Antibody variants against the DnaJ J domain

An aspartate in a His-Pro-Asp loop was the most distinctive residue of this site, which ran from the loop onto the flanking helices. The target was the J domain of the chaperone DnaJ from Rhodopseudomonas sp., and the binder was an antibody Fv. All structures and outcomes here were computed, not measured.

Target: CYYETLEVERNADDSTLKSAFRKLAMKWHPDRNPGDPQCEIKFKEINEAYEVLKDGDKRAAYDRYG

Starting design: VH: QVQLVQSGAEVKKPGASVKVSCKASGYTFTDGVIHWVRQAPGQGLEWVGWIDIYLDLTFYAQKFRGRVTMTRDTSISTAYMELSRLRSDDTAVYYCARRKDFLRSPSRALDPWGRGTLVTVSS VL: QAVLTQPPSVSGAPGQRVTISCTGSSSNIGAGFSVHWYQQLPGTAPKLLIYENNKRPSGVPDRFSGSKSGTSASLAITGLQAEDEADYYCQSFDSSLKAFVFGGGTQLTVL

The two are predicted to dock like this:
């Protein structure tokens, strides 16, 4: 679930999504956490979640079809 | 076509500062990471640091910490590198380069590169 | 000193095969970080030649190839041509330095 990935509620507004993404992207940034394969996996997951949820059309589709 | 267009050559005296610009086009600037790499005359490539554009997050090679500042202006898709307290051994071509496929891949390749900005430090 | 070690120069005749080595350590190539290669023609900016050890960007001929094993990587150029005369740099990441690292460069001369 993308909302769980970003650690936000399903009704999060754009500002909340951006802040959550920024916090997690800093925490799991692959160049700040070298040699940790879980970090690379986590970073990819966070980016994928935000790419979908930041776009109104993609978010609506995700909420509808999952 | 992704392009990085850099500012023109600079001549500086020791102790001065220089600020080099790198204007990006052909991709979503805020999705990217811009690296700075320098090359002294007749020498190899030396990594200076990177700036993650969306996060406004920087990381500098240890050699340059305290003297380098990387910034960006997202309204004009431009990244900057400022180097202070210049010395003669800072004479180099300074390149900006984009991190390839950053958001979708663990890749650490750089593509494309700007043409470089010659900074000459002489008394 | 460059973190990755390359021979300072290599040479070959047109049509020959040459290789350029890139030797790292347990904190970079040996830690599993990919190796990327750049070609720098005289008076120009570096250009990405090989990425992720063995992948070619669009427009790079298949006579350029890369490989990685252990703590080292290699760039191979077959069917050597005059326009291949350039400097070649390997690049990786070092976990101890948390830094992007380059080889010292190899000057290829086509005889």
């Amino acid at each position: 679930c993308y909302y769980e990935t970003l650690e936000v509620e399903r009704n999060a507004d754009d500002s909340t999504l951006k802040s959550a993404f920024r916090k997690l992207a800093m925490k799991w940034h692959p160049d700040r956490n070298p040699g940790d394969p879980q970090c690379e996996i986590k970073f990819k997951e966070i980016n994928e979640a935000y790419e979908v949820l930041k776009d109104g059309d993609k978010r609506a589709a995700y909420d509808r079809y999952g | 076509q992704v392009q990085l267009v850099q500012s023109g050559a600079e001549v500086k005296k020791p102790g001065a500062s220089v600020k080099v610009s790198c204007k990006a086009s052909g991709y979503t600037f805020t999705d990217g990471v811009i690296h700075w790499v320098r090359q002294a005359p007749g020498q190899g490539l030396e990594w200076v640091g990177w700036i993650d554009i969306y996060l406004d997050l920087t990381f500098y090679a240890q050699k340059f910490r305290g003297r380098v500042t990387m910034t960006r202006d997202t309204s004009i898709s431009t990244a900057y590198m400022e180097l202070s307290r210049l010395r003669s051994d800072d004479t180099a071509v300074y390149y900006c380069a984009r991190r390839k496929d950053f958001l979708r891949s663990p890749s650490r390749a750089l593509d494309p590169w700007g043409r470089g900005t010659l900074v000459t430090v002489s008394s | 000193q460059a973190v990755l070690t390359q021979p300072p120069s290599v040479s070959g005749a047109p049509g020959q095969r040459v290789t350029i080595s890139c030797t790292g350590s347990s904190s970079n190539i040996g830690a599993g970080f990919s190796v990327h290669w750049y070609q720098q023609l005289p008076g120009t900016a570096p250009k990405l030649l090989i990425y992720e050890n063995n992948k070619r960007p669009s427009g790079v001929p298949d006579r350029f190839s890369g490989s990685k094993s252990g703590t080292s990587a290699s760039l191979a150029i077959t069917g050597l041509q005059a326009e291949d005369e350039a400097d070649y740099y390997c690049q990786s990441f070092d976990s101890s330095l948390k830094a992007f690292v380059f080889g010292g460069g190899t000057q290829l001369t086509v005889l």

Heavy- and light-chain residues carry the prefixes H: and L:, and target residues have none. Numbering is sequential along each chain. Each variant was made from the reference, the best design up to that point.

1. L:Phe100, in CDR-L3, lay against the loop's Asp31 and was mutated to Arg. In its presence, predicted binding appeared unaffected. The arginine formed a salt bridge with Asp31, but hydrogen bonds from H:Trp50 to Asp31 and H:Tyr54 to Tyr50 disappeared. With H:Arg99 and H:Arg108 already pairing with that carboxylate, another cation may have had little to add.

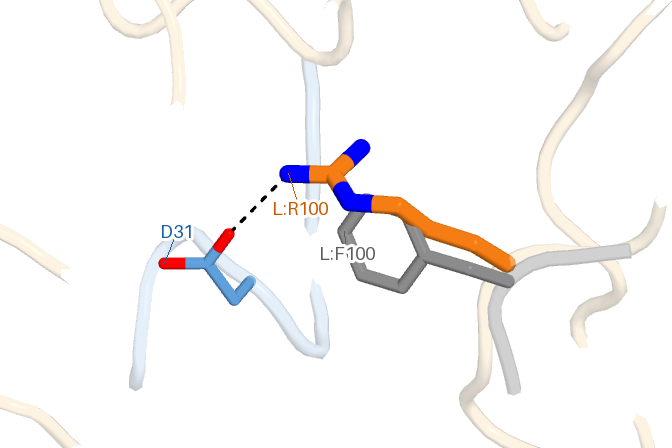
L:Phe100 to Arg beside Asp31, with the old side chain in gray laid onto the new pose, the new one in orange and the target in blue. Each close-up shows one of several predicted models, with close polar atoms joined by dashes; a bond that most other predictions lack is treated as absent in the text.

2. L:Lys98 to Tyr replaced a CDR-L3 residue resting on Pro34. Relative to the reference, this variant was predicted to bind about the same. The tyrosine kept the proline contact and hydrogen-bonded to the Arg32 backbone, a gain perhaps offset by losses elsewhere, including the bond from H:Tyr54 to Tyr50.

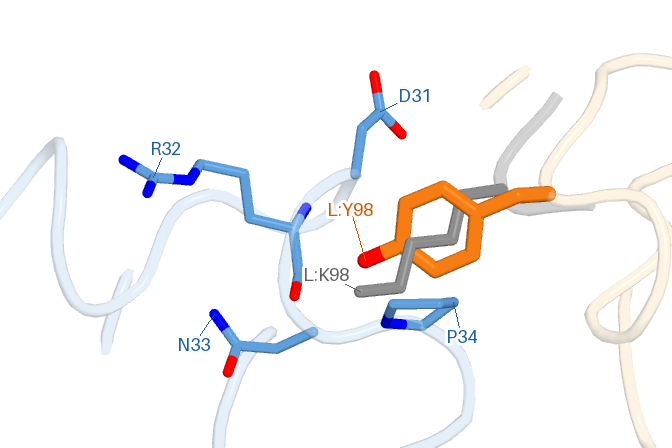
L:Lys98 to Tyr, with Asp31, Arg32, Asn33 and Pro34.

3. L:Ser95, another neighbor of Pro34, became Thr. Given this mutation, binding was expected to be unaltered. Despite its extra methyl group, threonine only grazed the proline, which suggested that close contact here mattered little.

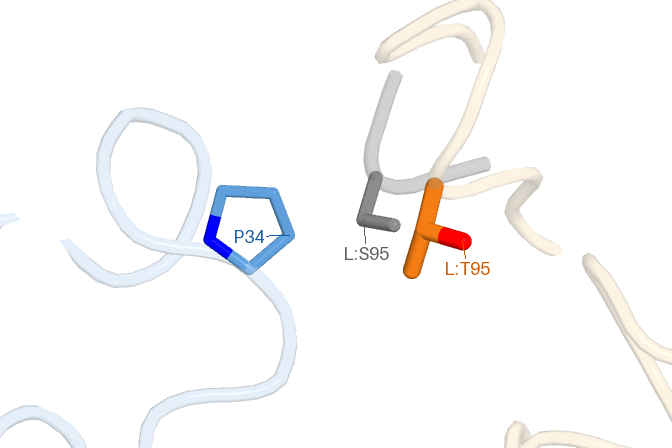
L:Ser95 to Thr beside Pro34.

4. H:Asp31, in CDR-H1, sat near the like-charged Glu51 and was changed to Asn. With the amide present, modelled binding appeared unchanged. The asparagine merely brushed Glu51, and H:Arg108 lost its salt bridge to Glu40. Either the repulsion had been mild or its relief was cancelled out.

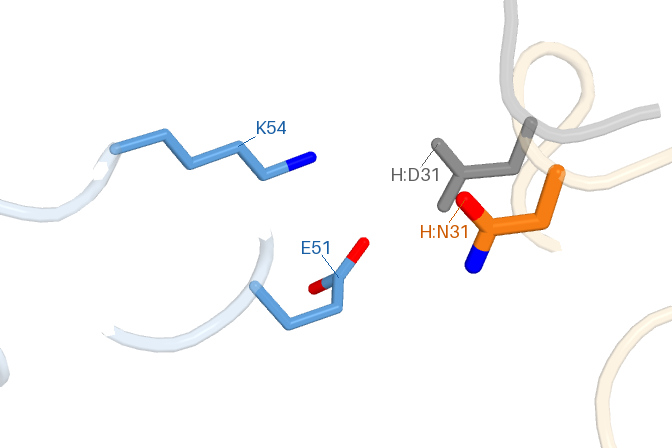
H:Asp31 to Asn, with Glu51 and Lys54.

5. L:Phe93 to Met altered a CDR-L3 residue touching Asp31 and Pro34. The variant was predicted to bind better than the reference and took its place. Methionine stayed on Pro34, while H:Trp50 gained contact with Arg32 and lost its hydrogen bond to Asp31. A flexible nonpolar chain may have fitted the loop more easily than a rigid ring, though the contacts alone did not explain the gain.

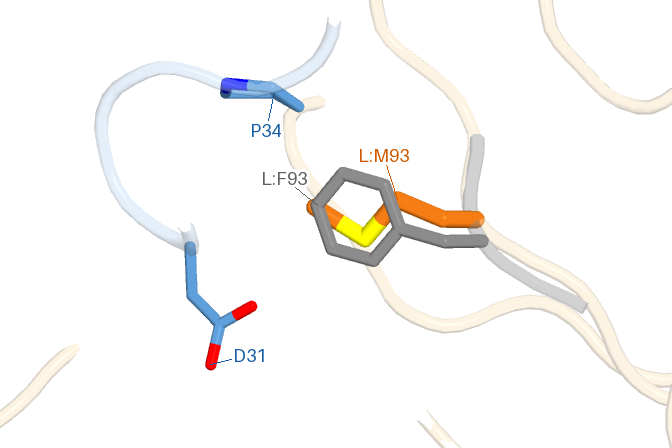
L:Phe93 to Met, with Asp31 and Pro34.

6. L:Phe100, still against Asp31, was next mutated to Tyr. Given the added hydroxyl, expected binding stayed level. The ring kept its contact and donated a hydrogen bond to Asp31, which possibly only repaid the cost of taking the hydroxyl out of water.

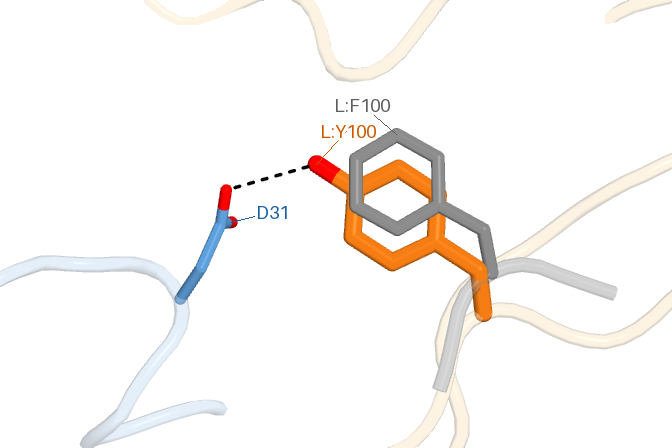
L:Phe100 to Tyr beside Asp31.

7. H:Val33, in CDR-H1, had no consistent contact with the target and became Tyr. In its presence, predicted binding appeared greatly enhanced, and this variant became the reference. The tyrosine lay against His29 and hydrogen-bonded to it, while H:Asp52 gave up its own bond to that histidine. H:Trp50 regained its bond to Asp31, which H:Phe59 now touched too. The longer side chain probably bridged a gap that valine could not, offering the imidazole both a surface and a polar partner.

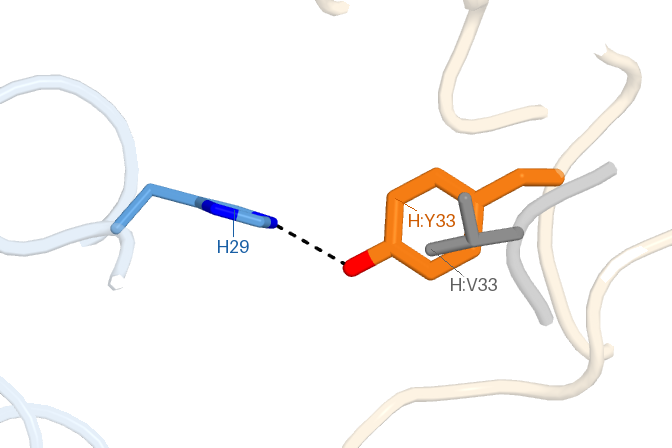
H:Val33 to Tyr beside His29.

8. L:Met93, by now touching both Asp31 and Pro34, was changed to Lys. Relative to the reference, this variant was predicted to bind far worse. Lysine made a salt bridge with Asp31 but left Pro34, and L:Phe33 came away from Gly35. Confining a charge beside an aspartate already served by two arginines likely cost more than the new pairing returned.

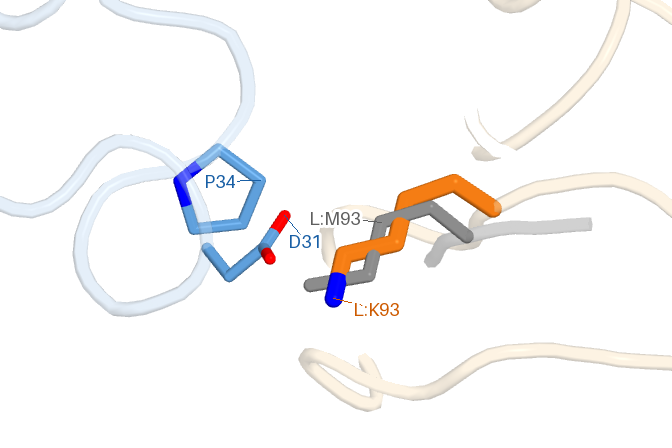
L:Met93 to Lys, with Asp31 and Pro34.

9. H:Asp52, in CDR-H2, no longer had a steady partner on the target and was mutated to Trp. Given this change, binding was expected to improve, and the variant became the reference. The indole reached Phe21, Ala25, His29 and Phe43 without displacing other contacts. This largely nonpolar patch, where the helices met the loop, presumably suited a broad ring better than a carboxylate.

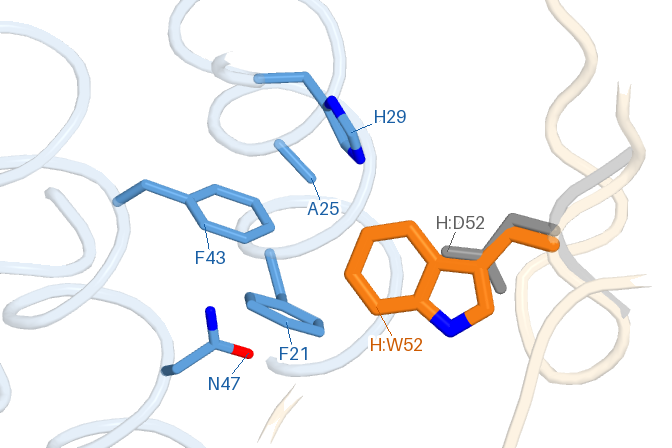
H:Asp52 to Trp, with Phe21, Ala25, His29, Phe43 and Asn47.

10. H:Phe102 to Trp enlarged a CDR-H3 residue that leaned on Phe43. With tryptophan present, computed binding appeared unaffected. The new ring retained Phe43 and added Pro30, while H:Leu103 picked up Asn47 and Glu51. The extra contact seemed to count for little at this position.

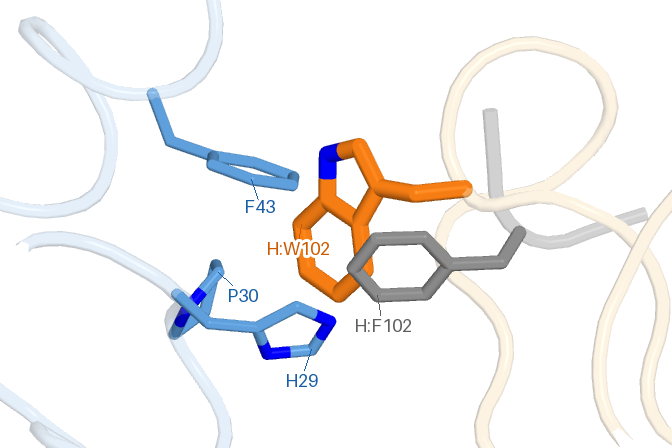
H:Phe102 to Trp, with His29, Pro30 and Phe43.

11. L:Phe33, in CDR-L1, covered Pro34 and Gly35 and was shortened to Val. Compared with the reference, the variant was predicted to bind worse. Valine reached only Pro34, and L:Lys98 traded its contact with that proline for a hydrogen bond to the Arg32 backbone. Glycine leaves the main chain exposed, and a flat ring probably covered it better than a short branched group.

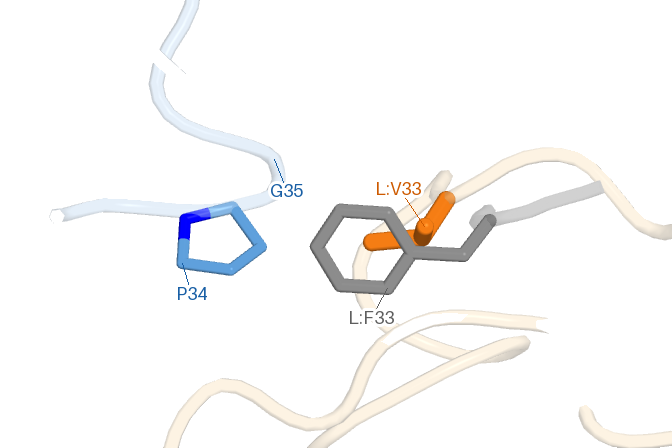
L:Phe33 to Val, with Pro34 and Gly35.

12. H:Phe102, the neighbor of Phe43, was then changed to Gln. Given this mutation, binding was expected to be about the same. Glutamine made no lasting contact with the target. Since neither enlarging nor removing the ring mattered, this side chain probably contributed little.

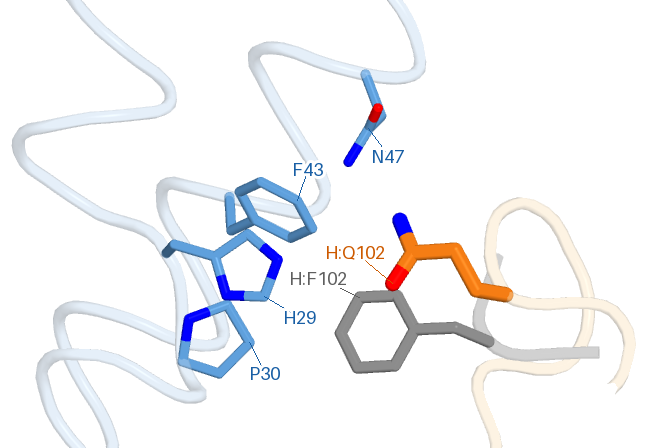
H:Phe102 to Gln, with His29, Pro30, Phe43 and Asn47.

13. L:Phe100 to Ile put an aliphatic group in place of the ring against Asp31. In its presence, predicted binding appeared unchanged. Isoleucine had no stable contact with the target, suggesting, as Arg and Tyr had here, that the heavy chain already satisfied Asp31.

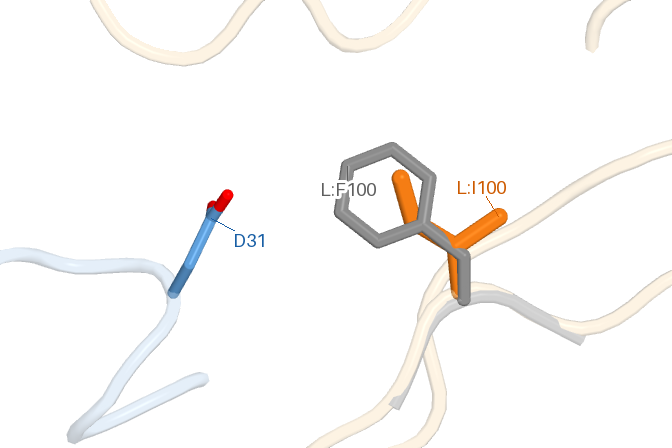
L:Phe100 to Ile beside Asp31.

14. H:Leu55, in CDR-H2, lay across Lys18, Phe21 and Arg22, with a backbone hydrogen bond to Arg22, and was mutated to Asp. Relative to the reference, predicted binding was worse. Aspartate kept the backbone bond and Phe21 and formed a salt bridge with Arg22, but packing against Lys18 and Arg22 was lost. H:Trp52 also left Ala25 and His29. The ion pair, even with new hydrogen bonds from H:Tyr54 to Glu51 and Lys54, apparently could not replace that packing.

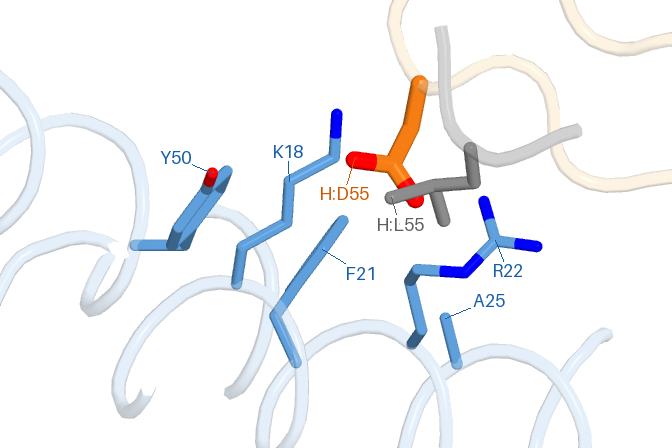
H:Leu55 to Asp, with Lys18, Phe21, Arg22, Ala25 and Tyr50.

15. H:Leu55, on the same stretch of helix, next became Met. Given this mutation, binding was expected to diminish. Methionine preserved all of leucine's partners, so its own contacts did not explain the result. Its different shape may have disturbed H:Tyr54, which lost Lys18 and its hydrogen bond to Tyr50 while gaining one to Lys54.

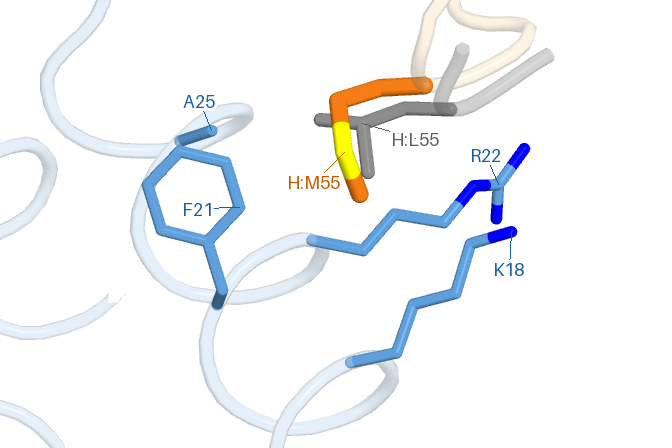
H:Leu55 to Met, with Lys18, Phe21, Arg22 and Ala25.

16. H:Tyr54, which touched Lys18 and Tyr50 and hydrogen-bonded to the latter, was changed to Pro. With proline present, modelled binding appeared diminished. The position no longer engaged the target, and H:Trp52 lost Ala25 and His29, although CDR-H3 gained contacts. Besides removing the aromatic ring, proline may have constrained the CDR-H2 backbone unfavorably.

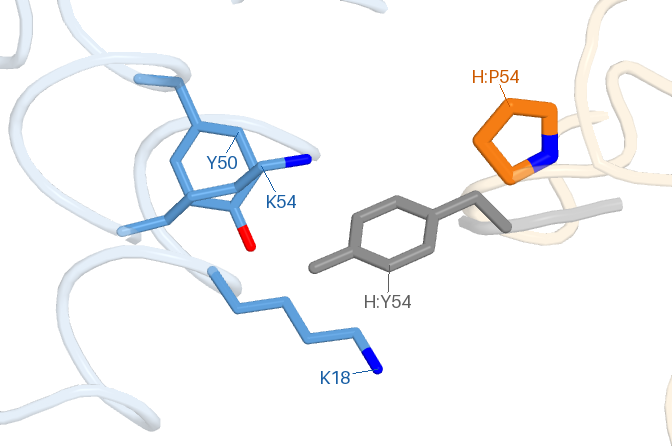
H:Tyr54 to Pro, with Lys18, Tyr50 and Lys54.

The best design overall was variant 9, which combined L:Phe93 to Met, H:Val33 to Tyr and H:Asp52 to Trp. It was predicted to bind far better than the start, with a confidently modelled interface.

Final design: VH: QVQLVQSGAEVKKPGASVKVSCKASGYTFTDGYIHWVRQAPGQGLEWVGWIWIYLDLTFYAQKFRGRVTMTRDTSISTAYMELSRLRSDDTAVYYCARRKDFLRSPSRALDPWGRGTLVTVSS VL: QAVLTQPPSVSGAPGQRVTISCTGSSSNIGAGFSVHWYQQLPGTAPKLLIYENNKRPSGVPDRFSGSKSGTSASLAITGLQAEDEADYYCQSMDSSLKAFVFGGGTQLTVL

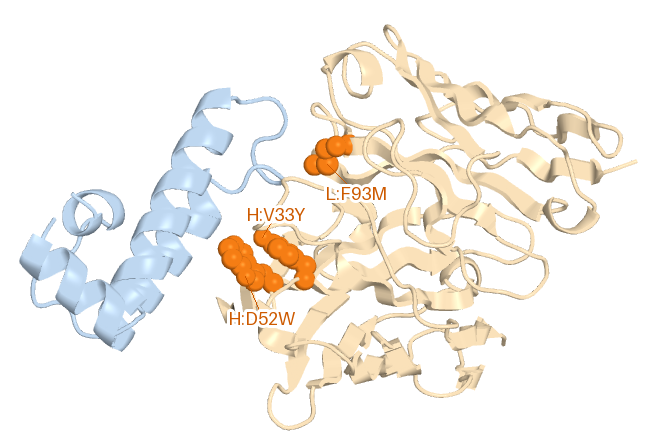
The final complex, with the target in pale blue, the binder in pale orange and the mutated side chains as orange spheres.

Against this target, the predictions favored large aromatics around His29: H:Tyr33 to hydrogen-bond to it and H:Trp52 to cover the adjoining nonpolar patch. Along the helices they preferred the ring of H:Tyr54 and the branched aliphatic chain of H:Leu55. Asp31 was held by H:Trp50, H:Arg99 and H:Arg108, none of which was varied, while Pro34 suited a flexible nonpolar L:Met93 and, with Gly35, an aromatic L:Phe33. H:Asp31, H:Phe102, L:Ser95, L:Lys98 and L:Phe100 tolerated the replacements tried. The predictions argued against shrinking L:Phe33, reshaping H:Tyr54 or H:Leu55, and trading nonpolar packing for a salt bridge at L:Met93 or H:Leu55.